A lone cysteine, at the end of a strand and just ahead of a short alanine-serine-serine loop, marks the site on this target, a phosphotransferase system EIIB component type 2/3 domain-containing protein from the Terrabacteria group. The binder is a helical minibinder of 92 residues. All structures and changes in binding here are computed, not measured.

Target sequence: MSKKTIIVACASSMITSTMAANKIREIAKTNGLPEPRILQLKFSEVAGALESNQIDFIVPTGKLQENVTKGIKVIPGTPFVTGVNEEKSESLVLEALKELD

Starting binder: PSPAERKAVREFVAEQFDIYEIFREDAAELMDRKGLSKKDKKRLLRIADRIIARQKRLVLRVRRTSQALTFQLRQSAVFKRFINRILAVAAQ

Modelled complex:
């Protein structure tokens, strides 16, 4: 399985994105998958990063506007901060990490 | 703390207020999805509102990024305990 490159993004603080990034690394480790390359960014940095990187999916820890993501898959990251619907986001992340190119 | 650290803390606090709104909305949707009675949902939302009010008071006291990290971890545990309460009520 190929190593994934993921944007984990937050509105501003970088703290919620750290929580989400740690959870994603845990999901990969627990399931025997390659550790992903994670770009922790503010929402304002996402568009620029998409122009210079090949990104497999985006995990925002807040409300990220759809026009910023340029059609790249978005998996909600707020469940990793709030605990609500965490199982759904965890399953979606696992599925995306397993996805073949 | 530096001007950059003070800015980062202010941004963290503002982001948390948005997170509290999302938490409340998502908790209410979870209660509906789990089929909680109107009475149980009202009671649990009052509890959620008290939790949020307390977290708003506590987050306003954060002054350093290291404190913000510790706060976020403790807050996550608080939210998880509340979500487990919703699930326990739904299982009864």
């Amino acid at each position: 399985m190929s190593k994934k490159t993921i944007i984990v993004a937050c509105a501003s603080s970088m703290i919620t994105s750290t929580m989400a990034a740690n959870k994603i690394r845990e999901i990969a480790k627990t399931n025997g998958l390659p550790e992903p390359r994670i770009l922790q960014l503010k929402f304002s940095e996402v568009a620029g990063a998409l122009e210079s990187n090949q990104i497999d999916f985006i995990v925002p820890t807040g409300k990220l506007q759809e026009n910023v993501t340029k059609g790249i898959k978005v998996i909600p990251g707020t469940p990793f901060v709030t605990g609500v619907n965490e199982e759904k986001s965890e399953s979606l992340v696992l599925e995306a990490l397993k996805e073949l190119d | 703390p530096s001007p950059a650290e003070r800015k980062a803390v202010r941004e963290f606090v503002a982001e948390q207020f948005d997170i509290y709104e999302i938490f409340r909305e998502d908790a209410a949707e979870l209660m509906d999805r789990k089929g909680l009675s109107k009475k149980d949902k009202k009671r649990l939302l009052r509890i959620a509102d008290r939790i949020i009010a307390r977290q708003k008071r506590l987050v306003l006291r954060v002054r350093r990024t290291s404190q913000a990290l510790t706060f976020q971890l403790r807050q996550s545990a608080v939210f998880k305990r509340f979500i487990n309460r919703i699930l326990a009520v739904a299982a009864q």

That cysteine is target C10, and the starting binder's helix 1 places E15 against the loop that follows it. The same helix continues past target K63 and T78 to a second loop carrying V84 and N85. Binder helix 3 lies against target I15, M19, T82 and V84.

The first variant changes S to R at position 76, and predicted binding is much stronger than for the start. The serine, in helix 3, only grazes target M19 and V81. Arginine reaches far enough to hydrogen bond with the backbone of target F80 and form a salt bridge with target E86, which probably explains the gain. Binder K80 also settles against target G83, while binder F23 leaves target T82. This variant becomes the running best.

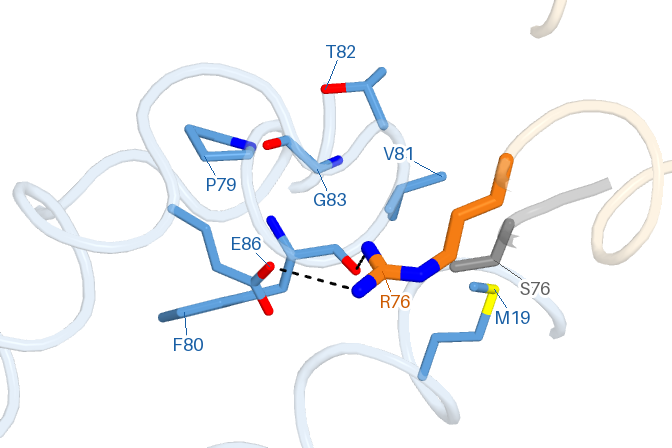
S to R at position 76 near target M19, F80, V81 and E86, with the old side chain gray, the new one orange and target residues blue. These views use one predicted model apiece and draw its polar contacts as dashes; the description keeps to bonds found in a majority of the models.

With E to F at position 15, computed binding drops steeply. The glutamate hydrogen bonds to the backbone of target A11 and S13 and to the side chains of target S12, S13 and T16. A phenyl ring can make none of those bonds, a likely cause of the loss, though the variant has no reliable pose to inspect.

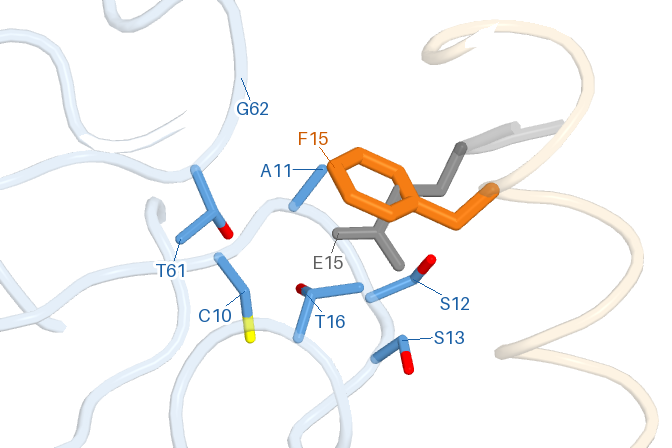
E to F at position 15, beside target C10, A11, S12, S13 and T16.

Changing E to K at position 15 also makes predicted binding far weaker. The modelled placement is too uncertain to assign contacts to the lysine. The target's backbone amides and hydroxyls around binder E15 look like a cradle for an anion, where a positively charged amine would be a poor fit.

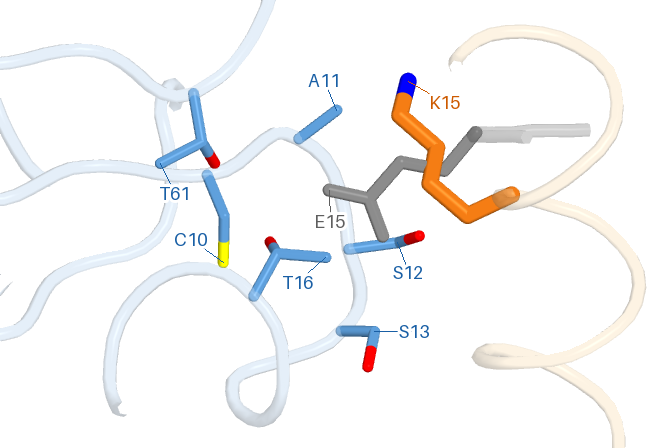
E to K at position 15, with target A11, S12, S13 and T16.

Next comes A to G at position 27, and computed binding goes down sharply. The alanine only brushes target V84, and the glycine variant cannot be placed with confidence, so contacts do not explain a loss this large. Glycine favors helices much less than alanine does and may destabilize binder helix 1.

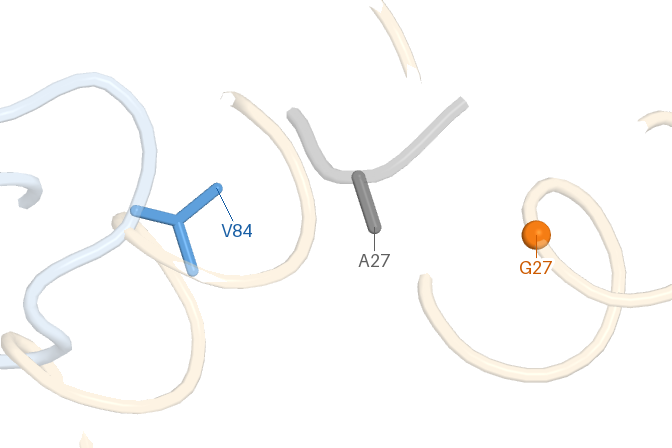
A to G at position 27 near target V84, with the variant laid onto the earlier design's pose.

Predicted binding is weaker after F to A at position 12. The phenylalanine rests on target S13 and I15, which alanine can hardly reach. Binder F23 regains its contact with target T82, but that apparently does not make up for the lost hydrophobic cover over target I15.

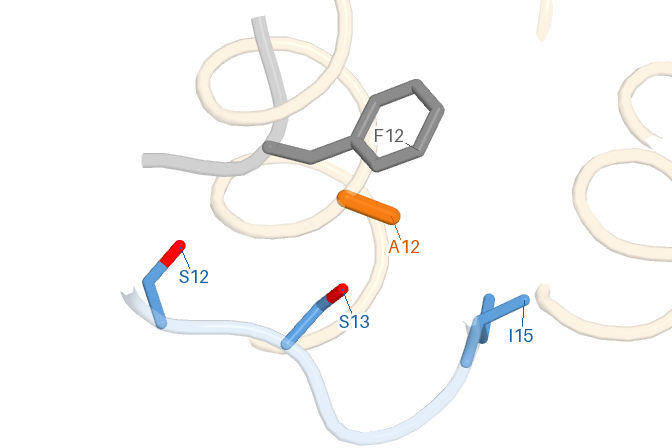
F to A at position 12, next to target S12, S13 and I15.

The substitution of E to T at position 15 brings a large fall in computed binding. Of the glutamate's hydrogen bonds, threonine keeps only the one to target S12, and binder L69 also slips off target I15. A short, neutral side chain seems unable to stand in for a carboxylate that reaches the loop's backbone.

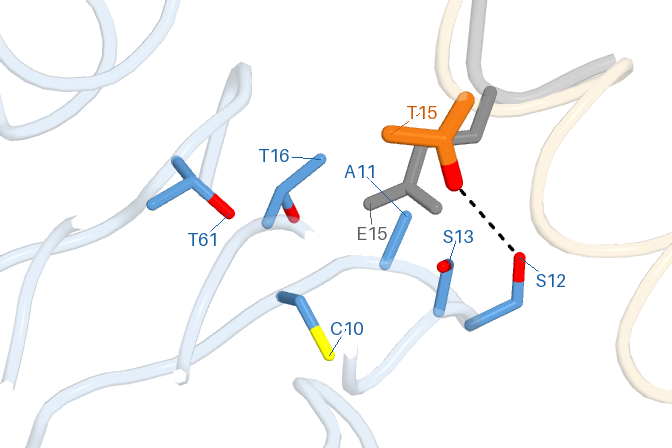
E to T at position 15, shown with target A11, S12, S13 and T16.

Going from L to I at position 73 leaves predicted binding about the same. Either isomer makes only glancing contact with target M19, so the exchange alters little there. Binder L69 loses its packing against target I15, with no evident cost. The running best keeps its leucine.

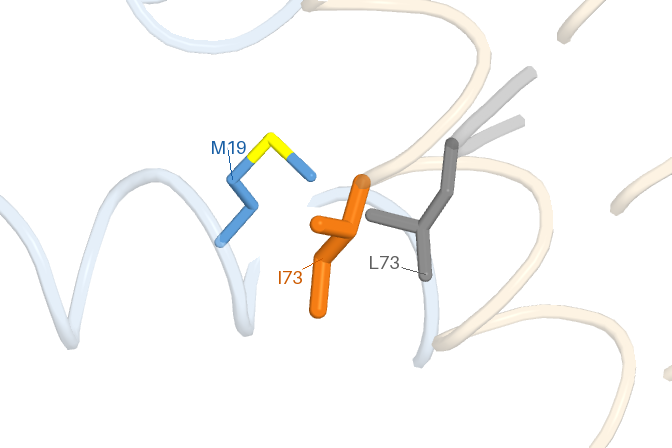
L to I at position 73, beside target M19.

For D to E at position 26, computed binding goes down. The aspartate lies against target V84 and has a backbone hydrogen bond with target N85, whereas the longer glutamate bonds to target T78 instead. Elsewhere, binder E11 gains a salt bridge to target K42 and binder L69 leaves target I15. Since the charge is unchanged, the shorter side chain probably just fits this loop better.

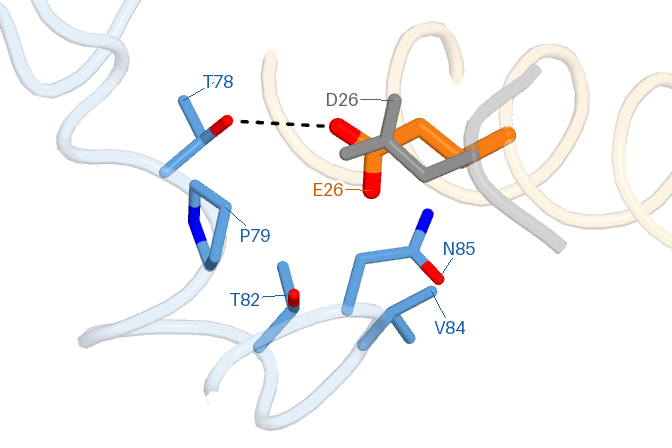
D to E at position 26, among target T78, V84 and N85.

With E to D at position 29, predicted binding is stronger. Both acids hydrogen bond to target N85, but aspartate also forms a salt bridge with target K88, suggesting that its carboxylate is better placed to serve both partners. The salt bridge between binder E25 and target K63 is lost along the way. D29 joins R76 in the running best.

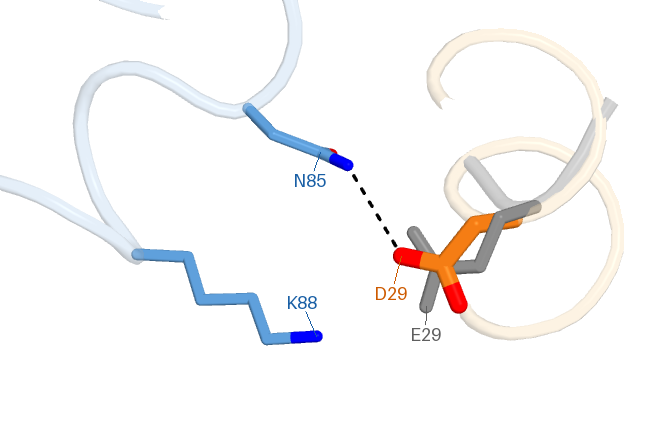
E to D at position 29, with target N85 and K88.

Computed binding falls a long way with I to D at position 22. The isoleucine nestles against target G62, K63 and T78, while aspartate finds no lasting partner. Binder I19 also leaves target T78, and binder D26 and D29 lose their hydrogen bonds with target N85. Despite the nearby lysine, this patch appears to want a nonpolar side chain, as a carboxylate is costly to bury.

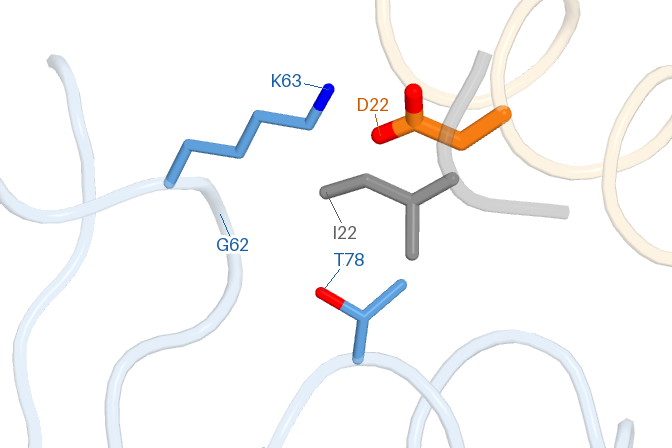
I to D at position 22, near target G62, K63 and T78.

Changing E to G at position 11 makes no appreciable difference to predicted binding. A backbone hydrogen bond with target S12 gives way to a faint touch on the same residue, and binder E25 pairs with target K63 again. The glutamate side chain seems to contribute little here, but the substitution is not carried forward.

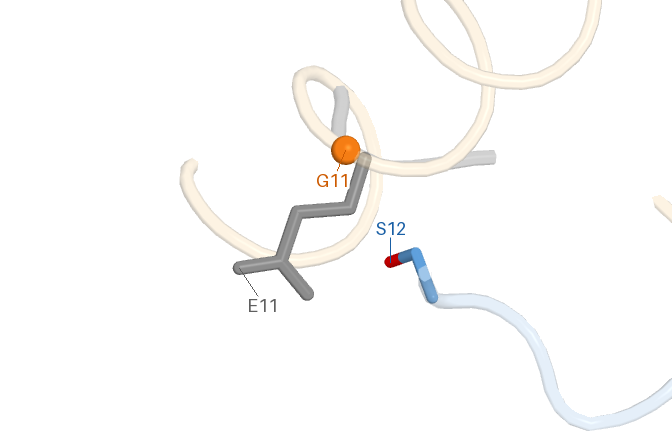
E to G at position 11, beside target S12.

After R to K at position 33, predicted binding is weaker. Arginine sits close to the like charge of target K88 but also hydrogen bonds to target N85. Lysine keeps the repulsion and loses the bond that plausibly offsets it. Other contacts shift too: binder Q16 gains a hydrogen bond to target T16, while binder E15 loses one to target S13 and binder D26 loses one to target N85.

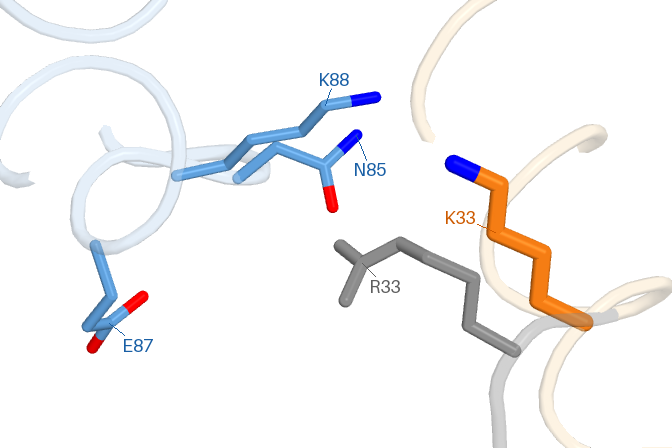
R to K at position 33, with target N85, E87 and K88.

The variant with L to W at position 73 has lower computed binding. Tryptophan does press against target M19, which leucine only skims, but the salt bridge from binder D29 to target K88 disappears. Given that isoleucine is tolerated here, the bulky ring may be nudging the binder away from more useful contacts.

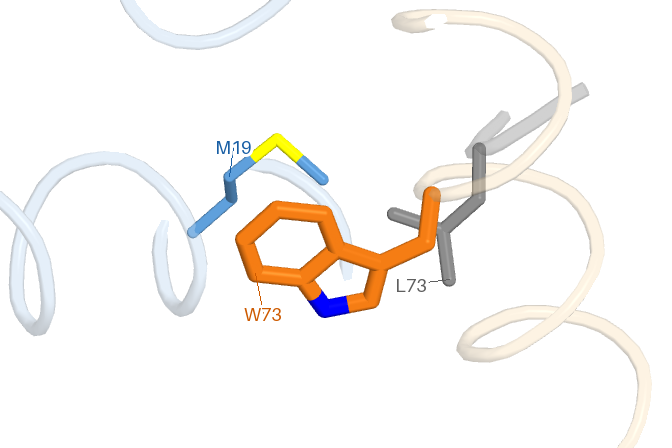
L to W at position 73, next to target M19.

On changing L to F at position 69, computed binding goes down. In the running best the leucine has only light contact with target I15, and the ring covers both I15 and T18 of the target. However, binder E15 loses a hydrogen bond to target S13, binder I19 comes off target T78, and binder D26 loses its bond with target N85. Those losses seem to outweigh both the added packing and a new salt bridge from binder E11 to target K42.

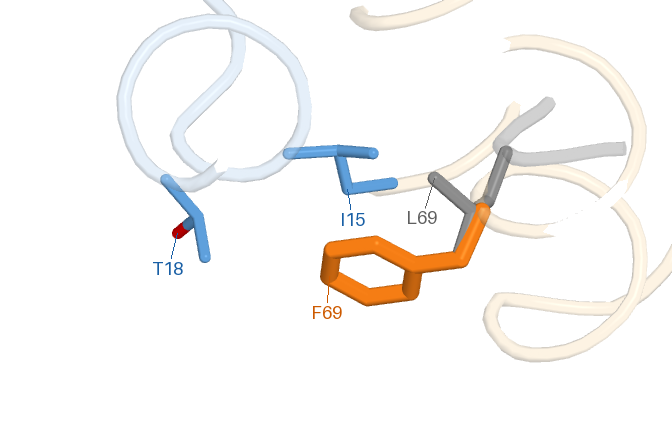
L to F at position 69, alongside target I15 and T18.

With E to Q at position 15, predicted binding is much weaker. Glutamine occupies much the same spot, hydrogen bonding to target S12, T16 and the backbone of S13, but it lacks the bonds to the target's A11 backbone and S13 side chain. Because the two residues are nearly the same size, the result points to the carboxylate itself, which is charged and can accept hydrogen bonds on both oxygens.

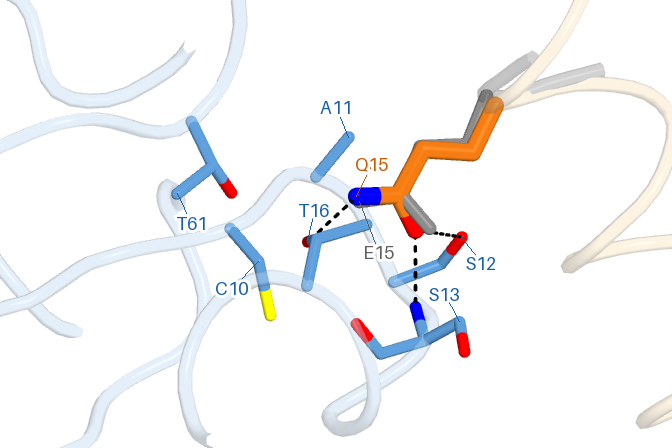
E to Q at position 15, among target A11, S12, S13 and T16.

Substituting K to H at position 80 cuts computed binding heavily. The lysine lies along target G83 and forms a salt bridge with target E86. Histidine, shorter and mostly neutral, holds no consistent contact with the target, so reach and charge are probably both at issue. Binder D26 also loses its bond with target N85, and binder D29 its salt bridge with target K88.

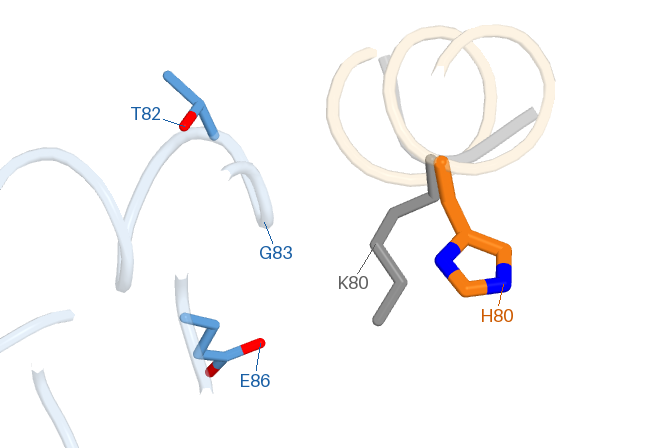
K to H at position 80, near target T82, G83 and E86.

With I to N at position 83, computed binding goes up by a wide margin. The isoleucine contacts only target V84. Asparagine fits against target G83 and V84 and hydrogen bonds to the backbone of target N85, likely satisfying a polar group that a hydrocarbon cannot. Binder D18, L30 and R33 gain packing against target K63, N85 and K88 respectively, while binder D26 lets go of the loop and binder Q72 leaves target V81. N83 is carried into the running best.

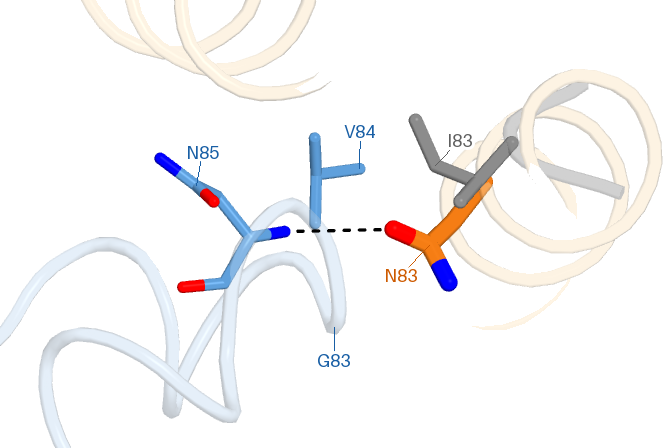
I to N at position 83, with target G83, V84 and N85.

Predicted binding is essentially unchanged by D to N at position 18. The aspartate leans on target K63, which asparagine scarcely meets. Binder E21 loses its salt bridge to that lysine while binder E25 gains one, so neighboring acids may be able to cover for each other. The running best keeps D18.

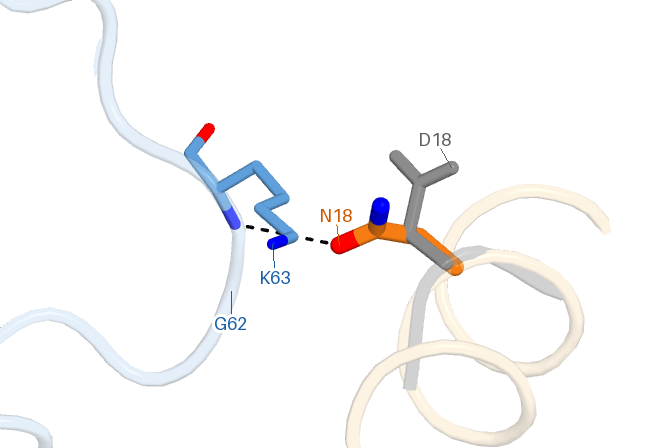
D to N at position 18, beside target G62 and K63.

The best design overall combines S to R at position 76, E to D at position 29 and I to N at position 83. Its predicted binding is far stronger than that of the start, and its interface is modelled with confidence.

Final binder: PSPAERKAVREFVAEQFDIYEIFREDAADLMDRKGLSKKDKKRLLRIADRIIARQKRLVLRVRRTSQALTFQLRQRAVFKRFNNRILAVAAQ

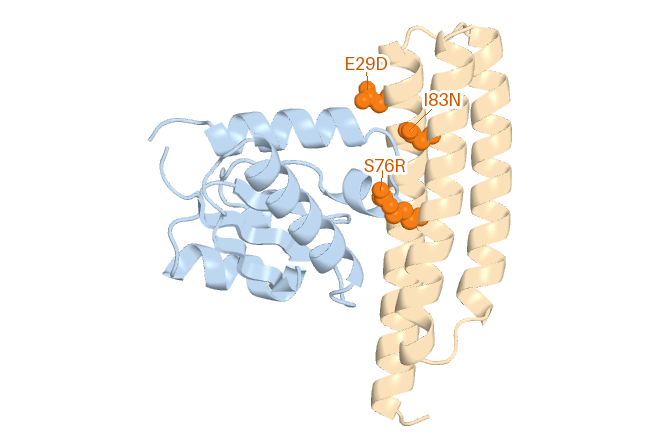
The whole final complex, with the target pale blue, the binder pale orange and the side chains that differ from the start as orange spheres.

Above all, the predictions favor a glutamate at binder position 15, set into the target loop after C10. Aromatic, positive and neutral polar replacements all fare far worse, even glutamine. On either side of it they favor nonpolar packing, with binder F12 over target I15 and binder I22 against target G62 and T78.

Along the target's stretch from F80 to K88, the predictions favor polar side chains of well-matched length. Binder R76 and K80 supply long, positive side chains near target E86, binder N83 offers an amide to the loop backbone, and binder D29 and R33 engage target N85 and K88. Aspartate also does better than glutamate at binder position 26.

The substitutions to avoid, by these predictions, include glycine at binder position 27, aspartate at 22, histidine at 80, and aromatic rings at 69 or 73, where extra local packing comes with lost contacts elsewhere. Binder positions 11 and 18 tolerate the substitutions tried, as does 73 when its side chain stays the same size.